Reading a minibinder's interface with ribonuclease HII

The binder covers a stretch of ribonuclease HII from Bacillota where helices, a strand and neighbouring loops present a mixture of aromatic, aliphatic and charged side chains. It is a 68-residue minibinder that meets this surface with two helices. The structures and binding outcomes described here all come from computation, and none has been measured.

Target sequence: MKQNTDVQSLLTYEKYYLEKGCRYICGVDEVGRGPLAGPVTVCAVIMDLDKLVSGVNDSKKLTAKKREALYDKIIASAIDYKIVSLDNDVIDRINILAATKEAMKQAVCGLKVKPDVVLVDAVKLEIPYSVHSIIHGDALSYSIGAASILAKVYRDRLMDDYDKIFPEYGFSSNKGYGSAKHIAALKEFGPTPIHRKTFIKNFCSEE

Starting binder sequence: MTPEEYQRDARLATRRAFLAEKIRHELESLGDSPEDRREKRRLRRQLARYERQLRAAKRRRRAYLASR

Each variant makes one substitution in the parent, meaning the best binder design up to that point.

What happens with F18V, which replaces a first-helix phenylalanine lying against the target's Ser85, Asp87 and Leu158?

Predicted affinity falls, and the parent is kept. The variant cannot be placed on the target with confidence, so its contacts are unknown. Valine is probably too small to cover the surface that the ring spans.

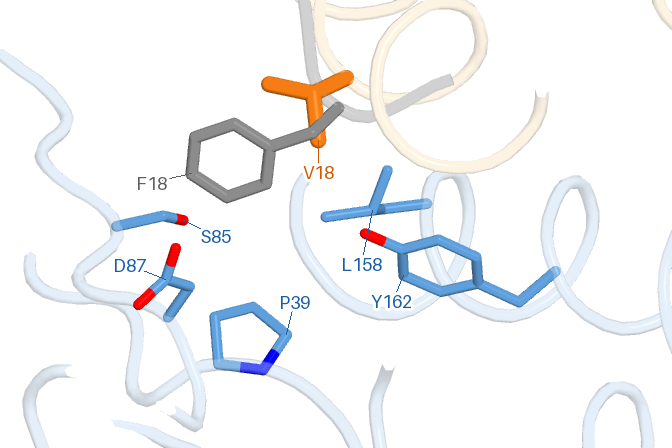
F18V is shown with the old side chain in gray, the new one in orange, and target residues including Ser85, Asp87 and Leu158 in blue. Dashes in these pictures mark polar contacts in a single prediction; some don't hold up in repeat predictions, and the text doesn't count them.

How does K22H fare, where the binder's lysine only grazes the target's Tyr154?

Predicted binding is essentially unchanged, and lysine stays. His22 makes a backbone hydrogen bond with the target's Tyr154, while the binder's Thr14 loses contact with the target's Phe166. These small shifts may offset each other.

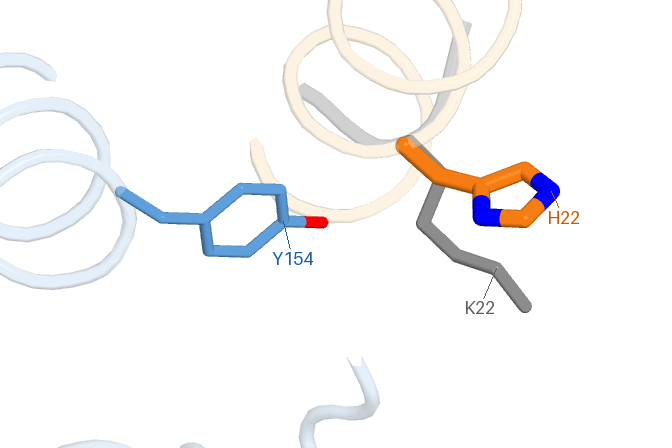
K22H is shown beside the target's Tyr154.

What does T14A do to a position that sits against the target's Tyr162, Phe166, Pro193 and Ile194?

It is predicted to strengthen binding, and this variant becomes the parent. Ala14 only brushes those residues and the target's Ile165. This largely nonpolar patch may leave too little room for a branched side chain, or offer threonine's hydroxyl no good partner.

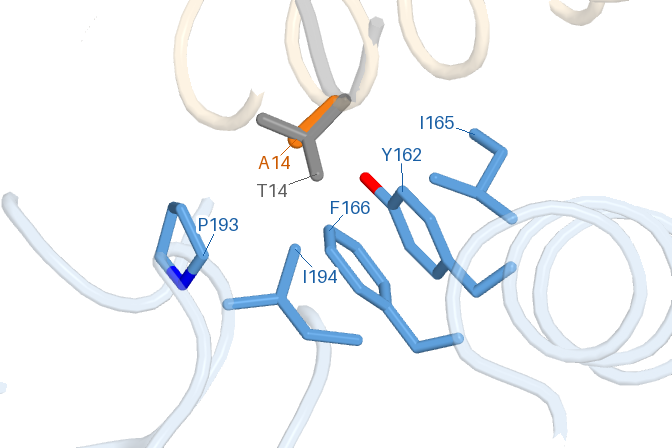
T14A is shown among the target's Tyr162, Ile165, Phe166, Pro193 and Ile194.

What follows from R68M, at the binder's C-terminal residue, which has just a glancing contact with the target's Phe189?

The variant is a far poorer predicted binder and is set aside. No reliable bound arrangement emerges. The substitution removes a positive charge, but the arginine's faint contact does not explain so large an effect.

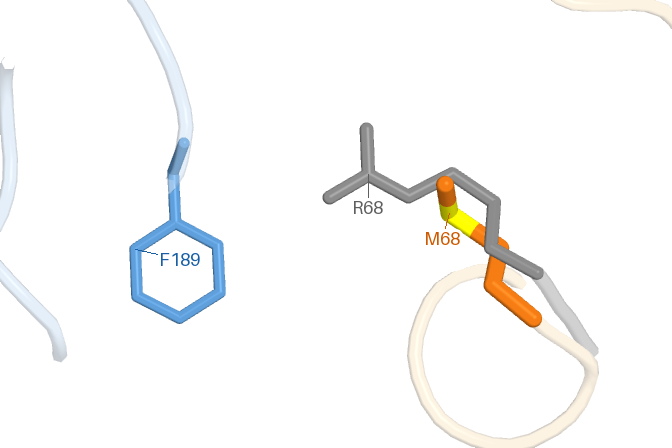
R68M is shown near the target's Phe189, with the variant laid onto the parent's pose.

What is the effect of E21D, when the binder's glutamate rests on the target's Tyr154, Arg157 and Leu158, close to the like charge of its Asp161?

Predicted binding is greatly reduced, so the parent stands. The binder's position on the target becomes uncertain. Aspartate keeps the negative charge on a shorter side chain, so it probably gives up packing without removing the repulsion.

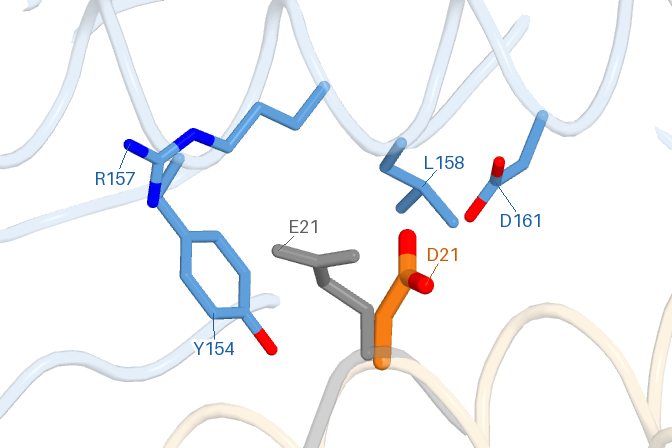
E21D is shown with the target's Tyr154, Arg157, Leu158 and Asp161.

How does F18I turn out, with isoleucine in place of the ring that meets the target's Ser85, Asp87 and Leu158?

It is predicted to weaken binding severely, and the binder keeps Phe18. As with valine, there is no dependable model of the complex. Both replacements are nonpolar and branch next to the backbone, which suggests that the reach or flat shape of the ring matters beyond its hydrophobicity.

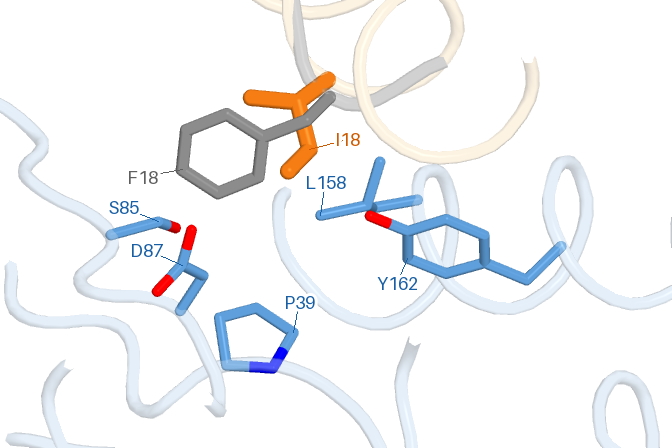
F18I is shown with the target's Pro39, Ser85, Asp87, Leu158 and Tyr162.

What comes of R11F, which exchanges a first-helix arginine leaning on the target's Pro193 for an aromatic residue?

Predicted affinity falls steeply, and the substitution is dropped. The modelled placement is too uncertain to give new contacts. Arginine can lay its flexible stem on a proline while keeping its charged tip in water, an arrangement that a rigid ring may be unable to copy.

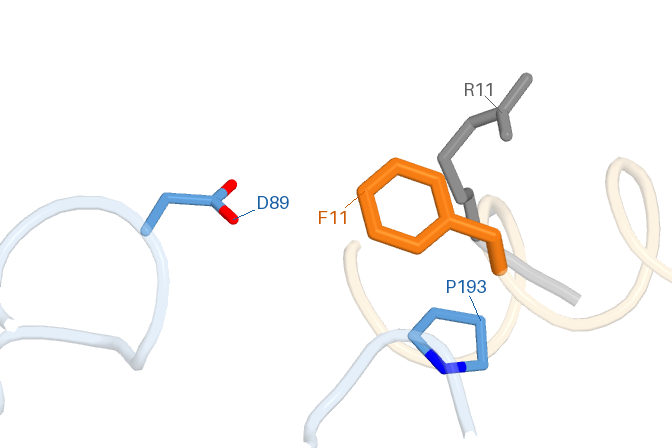
R11F is shown near the target's Asp89 and Pro193.

What about E21M, replacing the glutamate that touches the target's Tyr154, Arg157 and Leu158 and lies near its Asp161?

Predicted affinity rises sharply, and the variant is the new parent. Met21 lies against the same Tyr154, Arg157 and Leu158. The likely reason for the gain is that methionine keeps a long side chain for packing while removing the negative charge beside the target's Asp161.

Other contacts shift too. The binder's Ala14 settles onto the target's Phe166, and its His25 onto the target's Lys82. The binder's Phe18 leaves the target's Leu158, and its Glu28 loses a salt bridge to the target's Arg157.

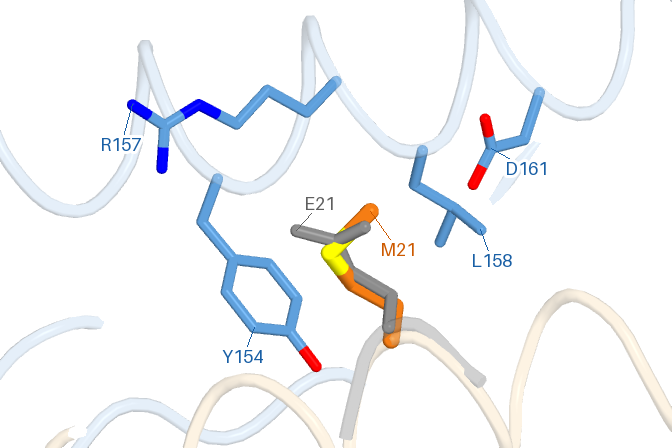
E21M is shown with the target's Tyr154, Arg157, Leu158 and Asp161.

How does A14T behave in this parent, where the alanine sits on the target's Phe166?

It is predicted to be harmful, so alanine remains. Thr14 touches the target's Tyr162, Phe166, Pro193 and Ile194, and the binder's Phe18 regains the target's Leu158, but its Ala10 parts from the target's Pro193. Alanine is thus preferred in two backgrounds even though threonine touches more of the target, perhaps because the smaller residue lets the helix seat more comfortably.

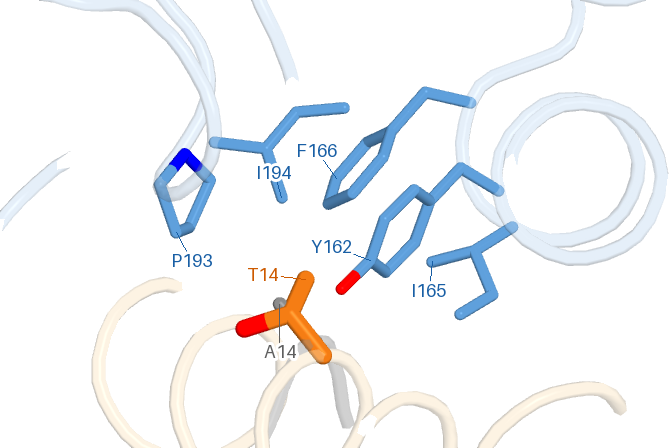
A14T is shown among the target's Tyr162, Ile165, Phe166, Pro193 and Ile194.

What does K58I bring to the second helix, where the binder's lysine lies along the target's Lys164 and Ile165?

Predicted binding is improved, and the substitution is carried forward. Ile58 keeps both partners, and the binder's Leu65 gains contact with the target's Glu168. Isoleucine plausibly suits the nonpolar surface of Ile165 and the stem of Lys164, and it avoids putting one positive charge near another.

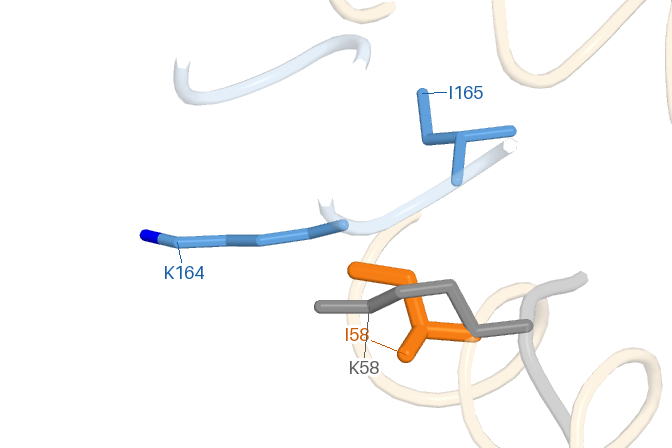
K58I is shown beside the target's Lys164 and Ile165.

What happens when A17W puts tryptophan in place of an alanine facing the target's Tyr162?

The result is a much poorer predicted binder, and the parent is retained. Trp17 contacts the target's Asp161 and Tyr162, but the binder's Glu28 loses its packing against the target's Tyr71 and Tyr81, and its Leu65 comes away from the target's Glu168. Losses so far apart suggest that the bulky ring shifts the whole binder.

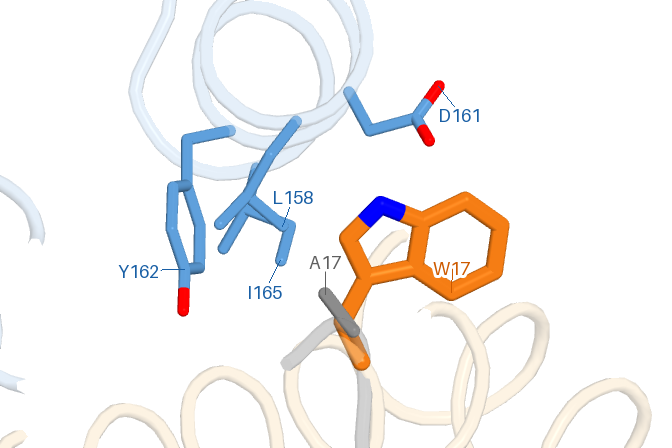
A17W is shown with the target's Leu158, Asp161, Tyr162 and Ile165.

How does A13S compare, adding a hydroxyl to an alanine that touches the target's Ile165?

It is predicted to be harmless but brings no gain, so it is not kept. Ser13 still meets the target's Ile165, probably because it is nearly as small as alanine. A salt bridge between the binder's Arg15 and the target's Asp87 disappears without evident cost.

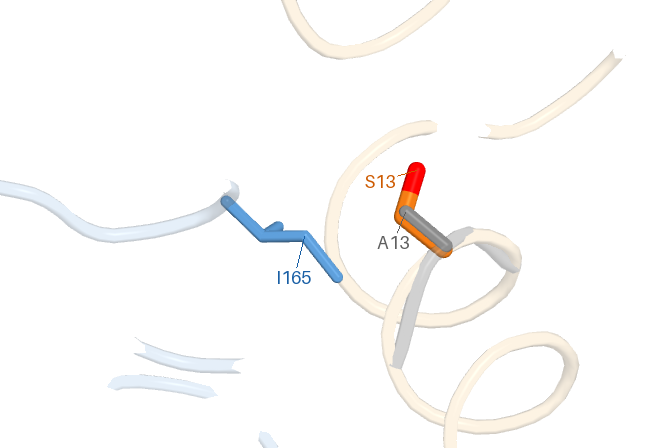
A13S is shown beside the target's Ile165.

What results from L65R, at a second-helix leucine resting on the target's Pro167 and Glu168?

Predicted affinity stays about level, and the parent keeps leucine. Arg65 holds on to the target's Pro167 but forms no salt bridge with its Glu168, and the binder's Arg61 loses its packing against the target's Phe166. This position may be exposed enough to accept either side chain.

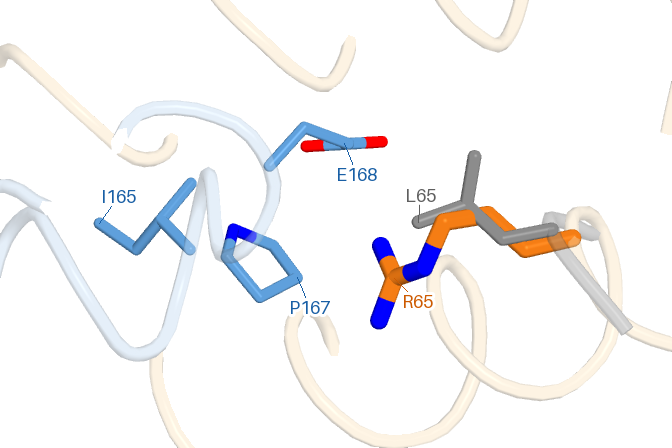
L65R is shown with the target's Ile165, Pro167 and Glu168.

What does M21R do where the binder's methionine lies across the target's Tyr154, Arg157 and Leu158?

Predicted binding is about the same, and methionine stays. Arg21 keeps those contacts and forms a salt bridge with the target's Asp161, but also comes near the like charge of its Arg157. The binder's Phe18 regains the target's Leu158, while its Arg61 and Leu65 lose packing against the target's Ile165 and Glu168, respectively. Attraction and repulsion may roughly cancel. Taken together, the residues tried here suggest a preference for a long side chain without negative charge.

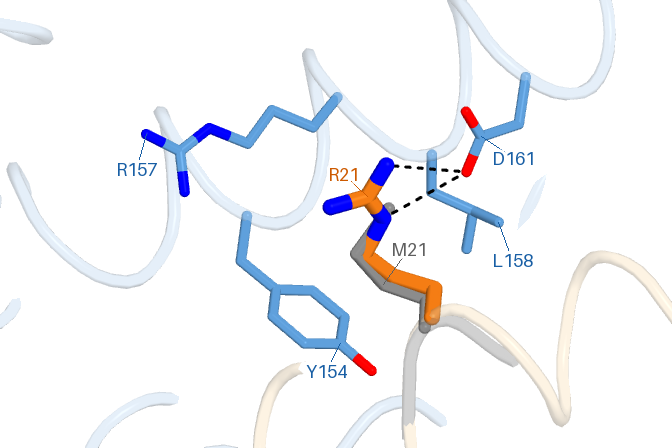
M21R is shown with the target's Tyr154, Arg157, Leu158 and Asp161.

How does R62Q fare, at a second-helix arginine with no lasting contact with the target?

The variant is a comparable predicted binder and does not replace the parent. Gln62 only skims the target's Lys164, which fits a position at the margin of the interface.

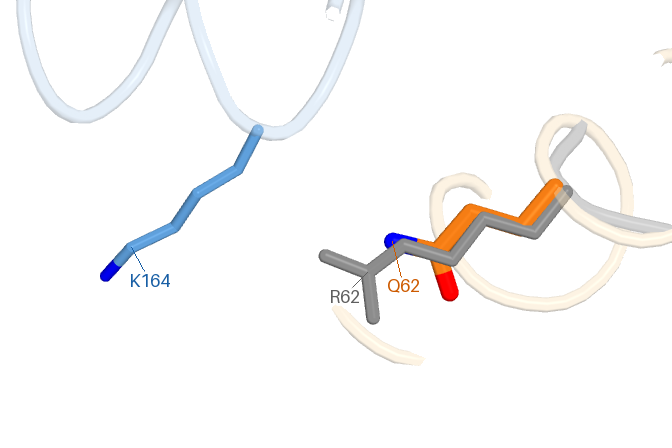
R62Q is shown near the target's Lys164.

The best design overall carries T14A/E21M/K58I. It is a far better predicted binder than the starting design, and its interface is modelled with confidence.

Final binder sequence: MTPEEYQRDARLAARRAFLAMKIRHELESLGDSPEDRREKRRLRRQLARYERQLRAAIRRRRAYLASR

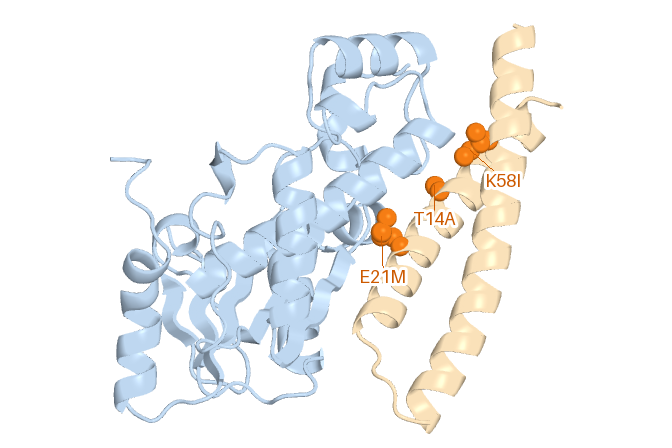
The whole final complex is shown with the target in pale blue, the binder in pale orange, and the side chains of T14A/E21M/K58I as orange spheres.

What does this target want from a binder?

The predictions favor a first helix that turns small side chains toward the target's Tyr162, Ile165 and Phe166: alanine at binder positions 14 and 17, and alanine or serine at 13. Around these, they favor Arg11 against the target's Pro193, the ring of Phe18 against the target's Ser85 and Asp87, and a long, non-acidic residue at 21, either methionine or arginine, across the target's Tyr154, Arg157 and Leu158. On the second helix they prefer nonpolar isoleucine to lysine at 58, while binder positions 62 and 65, like 22 on the first helix, tolerate the substitutions tried.

The modelled interface also rests on binder residues that no variant tests. Arg24 forms a salt bridge with the target's Asp161, Glu28 hydrogen-bonds to the target's Tyr71 and Tyr81, and His25 and Arg61 hydrogen-bond to the target's backbone at Ile83 and Ile165, respectively.

In the binder, the predictions disfavor an acidic residue at 21, threonine at 14, tryptophan at 17, valine or isoleucine at 18, phenylalanine at 11 and, for reasons the contacts leave open, methionine at 68.